Engineer: The target is an HTH LytTR-type domain-containing protein from Hymenobacter.

Target sequence: MRLAEVWLFEISGSYTQIYFDQHRPLIPRTLQHLEQRLDGRVFFRANRQQIINLNWVESIEPWFSNTLKIRLRGGPEVEVSRQQSGRFRELLSL

Starting nanobody: QVQLQESGGGLVQPGGSLRLSCAASGTTLSLNIVGWYRQAPGKERELVASIFPAGALLYAESVEGRFTISRDNVKNTLYLQMNSLKPEDTAMYYCRDRNTESWGQGTQVTVSS

This is the structural model for those sequences.
Amino acid sequence: MRLAEVWLFEISGSYTQIYFDQHRPLIPRTLQHLEQRLDGRVFFRANRQQIINLNWVESIEPWFSNTLKIRLRGGPEVEVSRQQSGRFRELLSL
Amino acid sequence: QVQLQESGGGLVQPGGSLRLSCAASGTTLSLNIVGWYRQAPGKERELVASIFPAGALLYAESVEGRFTISRDNVKNTLYLQMNSLKPEDTAMYYCRDRNTESWGQGTQVTVSS
Repeated sequence: MRLAEVWLFEISGSYTQIYFDQHRPLIPRTLQHLEQRLDGRVFFRANRQQIINLNWVESIEPWFSNTLKIRLRGGPEVEVSRQQSGRFRELLSL
Repeated sequence: QVQLQESGGGLVQPGGSLRLSCAASGTTLSLNIVGWYRQAPGKERELVASIFPAGALLYAESVEGRFTISRDNVKNTLYLQMNSLKPEDTAMYYCRDRNTESWGQGTQVTVSS
């Protein structure tokens, strides 16, 4: 499994579910742990439950209460929380 | 060595159009988050438009509907089509490759009657 092929990390109970191609393995690591280890130029913490691969972002639109709605290739949607939407804009050097 | 070279700026009347180009070398624009930024005198540099590797587009509210960002992967070139230009669009326009943290030298756009 190569990190470049991972498009989503998502909390699943006490585990983190990895979305990699058609595979959905579970790992005993927190999103906080992953966030510290992953390349922040590629992976972005969208909210408390999800880390996304920015290379998979197909569309971005403003959403309620200063959040963003992101669609990934293949159709999955992820909401960027209000707190993280500020960081998302900083990632673009605003 | 990454190089970004903007062109296409100039003097134009309100309501006119310009097309900016940013030719890149030392980086592959289609693999990176890339975009156009502008800085007017006495103001901070601001995002105008960005395009993501998988095709997502992001525009500043002030230019939405008037400007179009696009990318030519064969020529490794980023474009900004600017229509319905207004005096407040007057600024130095910069191309940026976020992944390499690279900036071009800028091209001046001046919108004045």

Analyst: Every structure and outcome here is computed, and none is measured.

Engineer: Numbering each chain sequentially, what does A56R in the binder's CDR2 do?

Analyst: Predicted affinity decreases sharply. Alanine lies against the target's strand at V57, E58, S59 and I60, with a backbone-to-backbone hydrogen bond to E58. With arginine, no reliable placement of the binder emerges. Backbone pairing brings chains very close, so a long side chain probably lacks room.

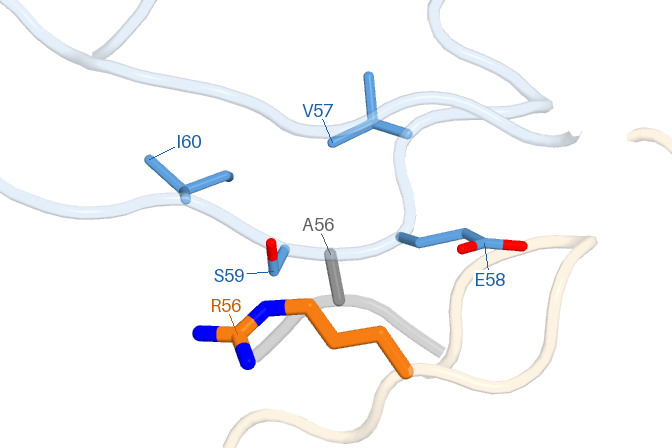
A56R beside target V57 to I60, with the old side chain gray, the new one orange and target residues blue. Each close-up shows one of several predicted models, with close polar atoms joined by dashes; some don't hold up in repeat predictions, and the text doesn't count them.

Engineer: What about L31D in CDR1?

Analyst: It scores above the starting design and becomes the incumbent. Leucine and aspartate both only graze target N55, so contacts don't explain the gain. Aspartate may simply suit a position near solvent.

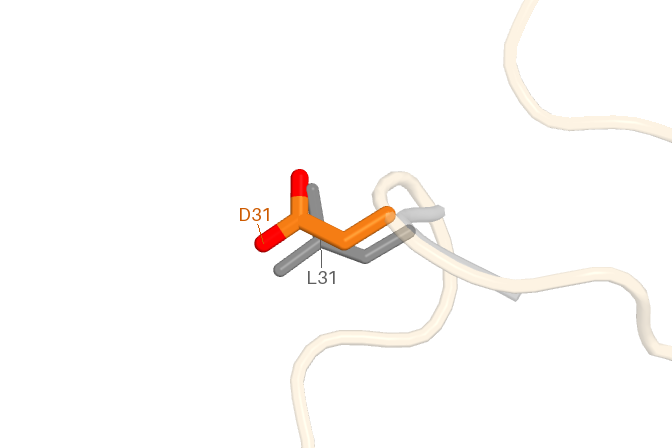
L31D, with no target residue near enough to draw.

Engineer: With D31 kept, how do A56M and L58S fare together in CDR2?

Analyst: Computed binding goes down steeply. Methionine still meets target E58 to I60, but loses V57 and the backbone bond to E58. Serine trades leucine's faint contact with target I60 and L92 for a brush with L94, and framework Y37 shifts from target L92 to S93. Either substitution could be responsible.

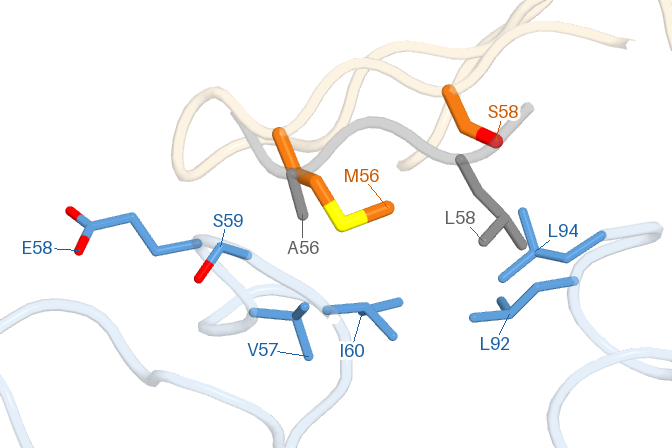
A56M and L58S with target V57 to I60, L92 and L94.

Engineer: And L58F alone?

Analyst: Predicted affinity increases, making this the incumbent. Where leucine hardly reaches target I60 and L92, phenylalanine rests against both and adds F88 and R89. The ring appears to fill a largely hydrophobic space between the target's strand and helix.

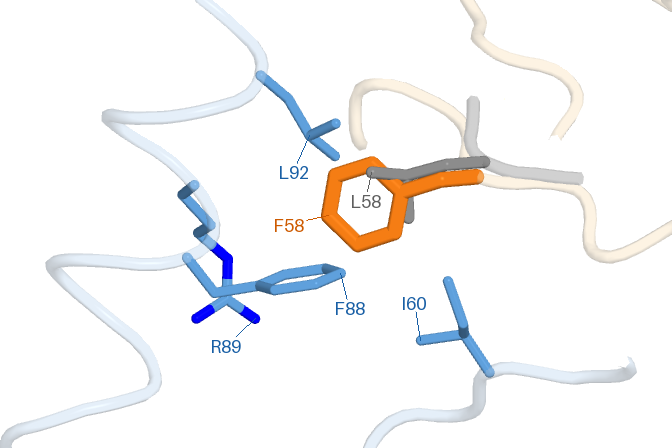
L58F with target I60, F88, R89 and L92.

Engineer: Now carrying D31 and F58, what happens with L57I in CDR2?

Analyst: The design scores level with the incumbent, which stays. Either isomer only skims target I60, so side-chain branching seems unimportant here. Binder F58 loses its contact with target F88 at no evident cost.

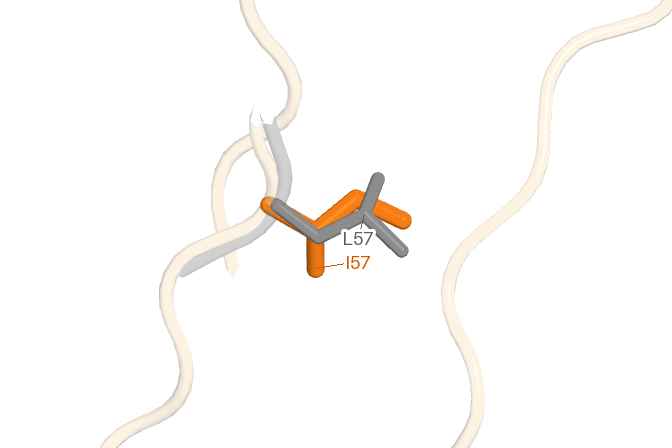
L57I, with no target residue close enough to show.

Engineer: How does E101Y in CDR3 do?

Analyst: Computed binding is essentially unchanged, so glutamate stays. Its salt bridge with target R41 gives way to tyrosine lying against that arginine, while binder N99 gains a backbone hydrogen bond to R41 and F52 reaches target V57. These may offset the lost charge pair.

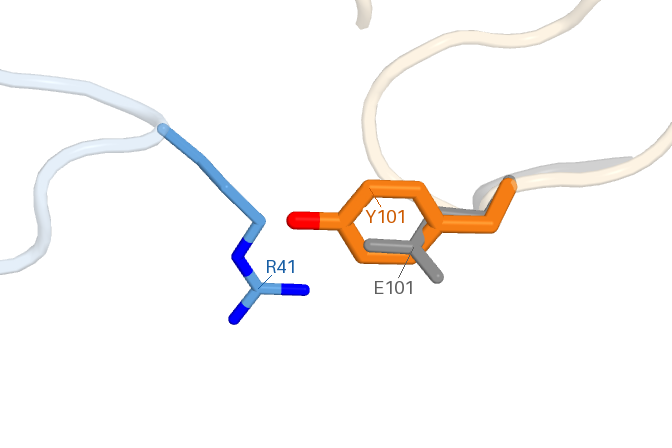
E101Y with target R41.

Engineer: Suppose CDR2 takes F52K and F58Y.

Analyst: That scores far below the incumbent, and the complex cannot be modelled with confidence. Before the change, F52 contacts target L54, I60, F88 and L92, and F58 shares much of that patch. Burying a charge there is probably costly, though the added hydroxyl at 58 could also contribute.

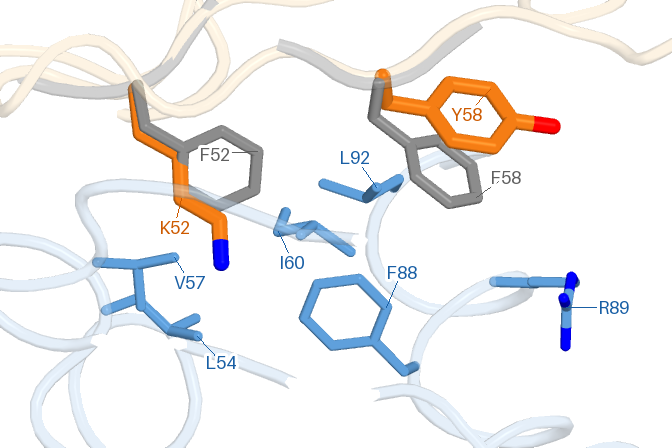
F52K and F58Y laid onto the incumbent's pose, with target L54, V57, I60, F88, R89 and L92.

Engineer: What of F58P, combined with R98F in CDR3?

Analyst: Predicted affinity decreases. Proline keeps target I60 but gives up F88, R89 and L92 on the helix. At 98, phenylalanine lies against target R41 and L91 but lacks arginine's hydrogen bond to the L91 backbone. Losing the ring at 58 is a plausible cause, although the pair doesn't isolate it.

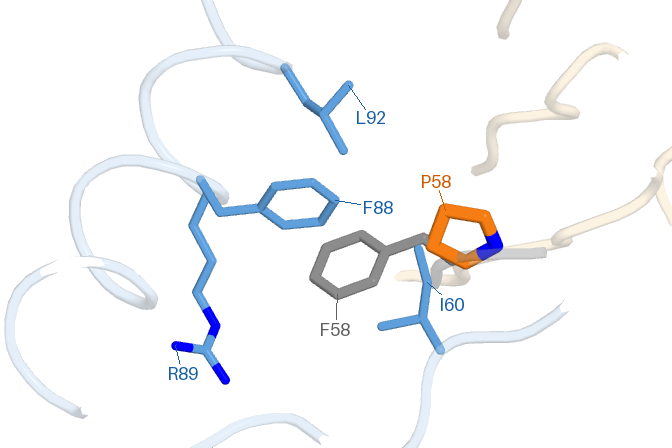
F58P with target I60, F88, R89 and L92.

Engineer: And R98L by itself?

Analyst: Computed binding holds about steady, and the substitution isn't kept. Arginine's packing and hydrogen bond at target L91 give way to light contact with R41, L91, L92 and L94. Neither that bond nor the positive charge seems essential.

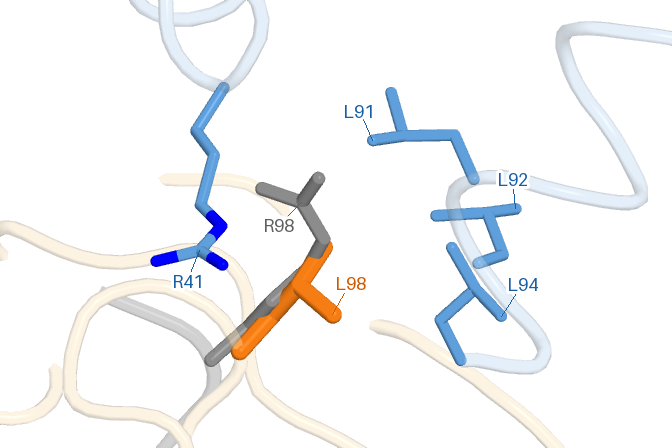
R98L with target R41, L91, L92 and L94.

Engineer: How do P53A and A56P work out in CDR2?

Analyst: Computed binding goes down heavily, leaving no dependable binding arrangement. In the incumbent, P53 sits against target N55 and A56 pairs with the E58 backbone. Proline at 56 has no amide hydrogen to donate and restricts the backbone, which could disrupt that pairing. Removing proline at 53 may also loosen the loop.

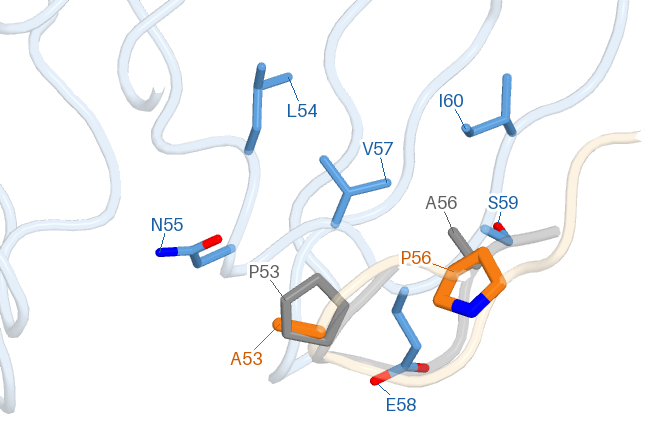
P53A and A56P with target L54, N55 and V57 to I60.

Engineer: What does F52L give?

Analyst: Predicted affinity stays much the same, so F52 remains. Leucine keeps target L92 and picks up V57, while letting go of L54, I60 and F88. Binder Y37 moves its hydrogen bond from the target's L92 backbone to that of L94. A smaller hydrophobic residue is apparently tolerated, with some rearrangement.

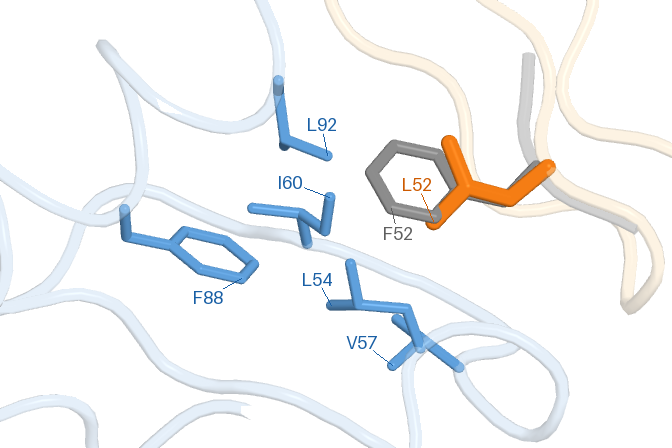
F52L with target L54, V57, I60, F88 and L92.

Engineer: What about A56Y?

Analyst: It scores far below the incumbent. Tyrosine still touches target V57 to I60, but the backbone bond moves from E58 to V57. Framework Y37 and L47 also slide from target L92 toward L94 and S93. As with arginine, bulk is the likely problem, here apparently shifting the strand pairing.

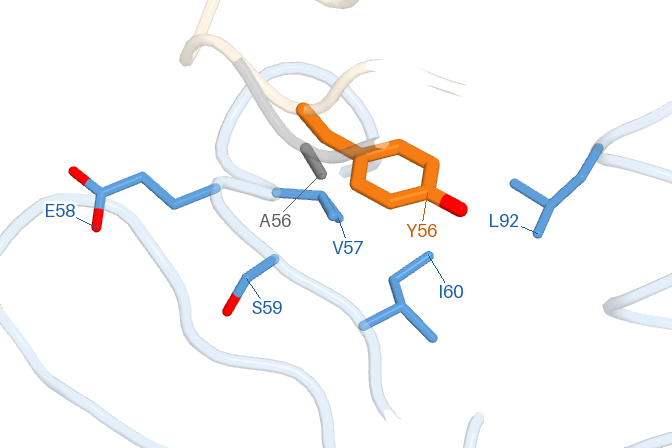
A56Y with target V57 to I60 and L92.

Engineer: And F52Y together with R98F?

Analyst: Predicted affinity decreases greatly. Y52 retains target L54, I60 and F88, but both it and binder F58 lose L92. F98 contacts target R41, L91 and L92, without arginine's hydrogen bond. A hydroxyl in the hydrophobic patch may be unfavorable, but I can't separate the two substitutions.

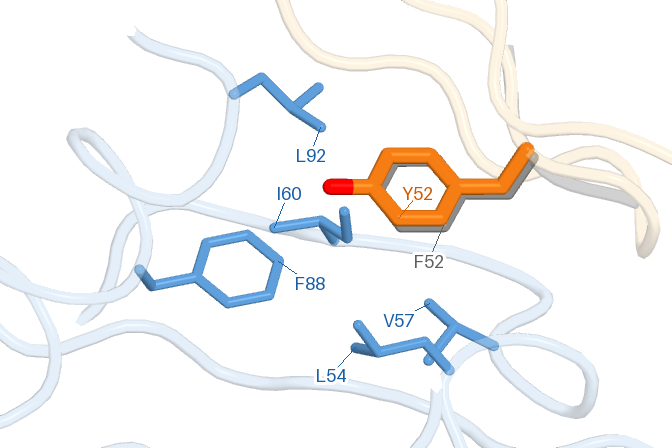
F52Y with target L54, V57, I60, F88 and L92.

Engineer: How about R98F with N99E, both in CDR3?

Analyst: Computed binding goes up, and this becomes the incumbent. Whereas R98 engages target L91, F98 spreads across R41, L91, L92 and L94, and its backbone hydrogen-bonds to R41. N99 only brushes R41, and E99 has no consistent partner. Binder I33, Y37 and F52 also gain contacts with target L92, L94 and V57, respectively. Broader hydrophobic packing may explain the gain, but the credit belongs to the pair.

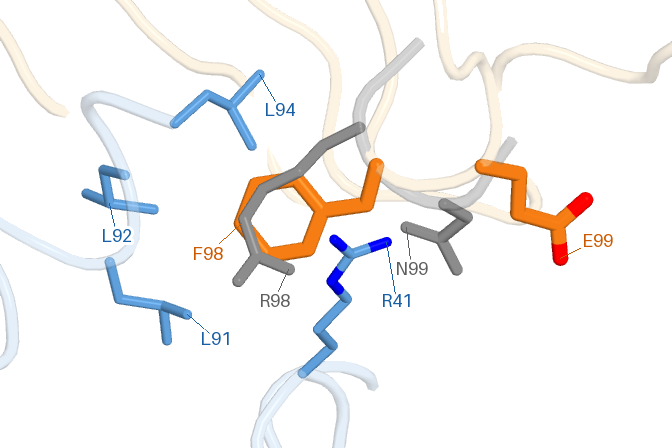
R98F and N99E with target R41, L91, L92 and L94.

Engineer: With D31, F58, F98 and E99 in place, what does F58A do?

Analyst: The design scores far below the incumbent. Phenylalanine here reaches target I60, L68, F88, R89 and L92, while alanine keeps only a trace of contact with L92. This single change supports the idea that the ring fills the space between strand and helix.

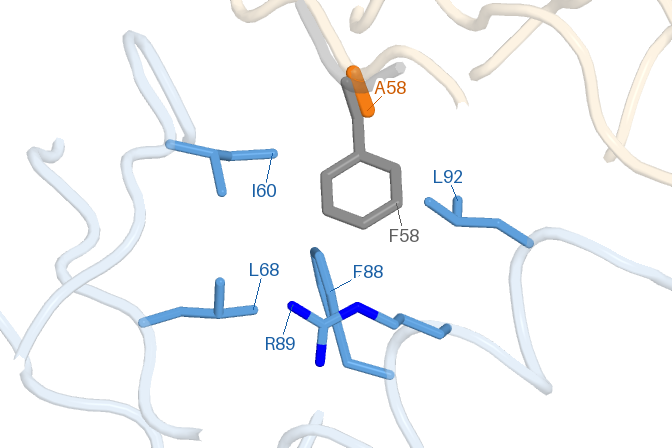
F58A with target I60, L68, F88, R89 and L92.

Engineer: And R96L in CDR3?

Analyst: Predicted affinity decreases. Both side chains rest against target L94, so direct contacts don't explain it. Binder I33, Y37 and F52 lose target L92, L94 and V57, respectively, although Y37 gains packing with L92 and E101 forms a salt bridge with R41. Arginine may help position its neighbors, or favor the target's nearby terminal carboxylate.

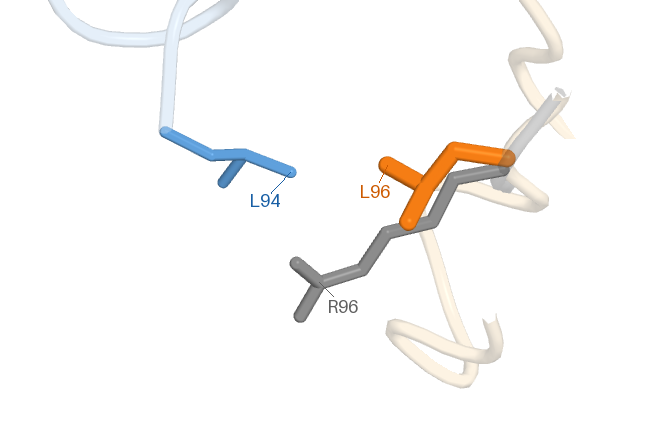
R96L with target L94.

Engineer: What happens with A54N and A56R in CDR2?

Analyst: Computed binding goes down drastically, with no trustworthy model of the complex. In the incumbent, A54 nestles against target W56 and R73, and A56 pairs with the strand. A56R alone has a similar effect in the starting design, so this says little about asparagine at 54.

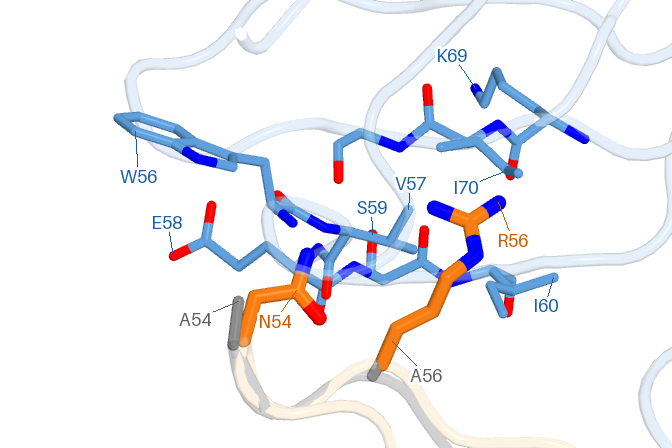
A54N and A56R laid onto the incumbent's pose, with target W56 to I60 and K69 to R71.

Engineer: Which design is best overall?

Analyst: The one carrying L31D, L58F, R98F and N99E. It scores far above the start, and its interface is predicted with confidence.

Final sequence: QVQLQESGGGLVQPGGSLRLSCAASGTTLSDNIVGWYRQAPGKERELVASIFPAGALFYAESVEGRFTISRDNVKNTLYLQMNSLKPEDTAMYYCRDFETESWGQGTQVTVSS

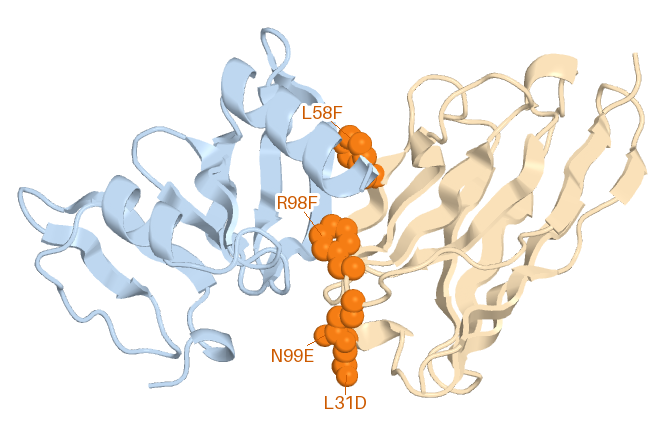
The final complex, with the target pale blue, the binder pale orange and side chains that differ from the start as orange spheres.

Engineer: What does this target want from a binder?

Analyst: The predictions favor close backbone pairing with its strand, alongside hydrophobic cover for the patch around target I60, F88 and L92. Binder position 56 does best as alanine, bonded to the target's E58 backbone, with P53 and A54 lying against target N55, W56 and R73. Position 58 favors phenylalanine, bridging strand and helix, and 52 accepts phenylalanine or leucine. Binder I33, Y37 and L47 surround target L92, though they are not varied here.

In CDR3, the predictions favor R96 beside target L94, and F98, paired with E99, across target R41 and the end of the helix. Aspartate is preferred to leucine at binder position 31, while 57 and 101 tolerate the changes tried.

They argue against bulky residues at 56, small ones at 58 and leucine at 96. Proline at 56 and charged or polar groups at 52 also look risky, though that evidence comes only from paired substitutions.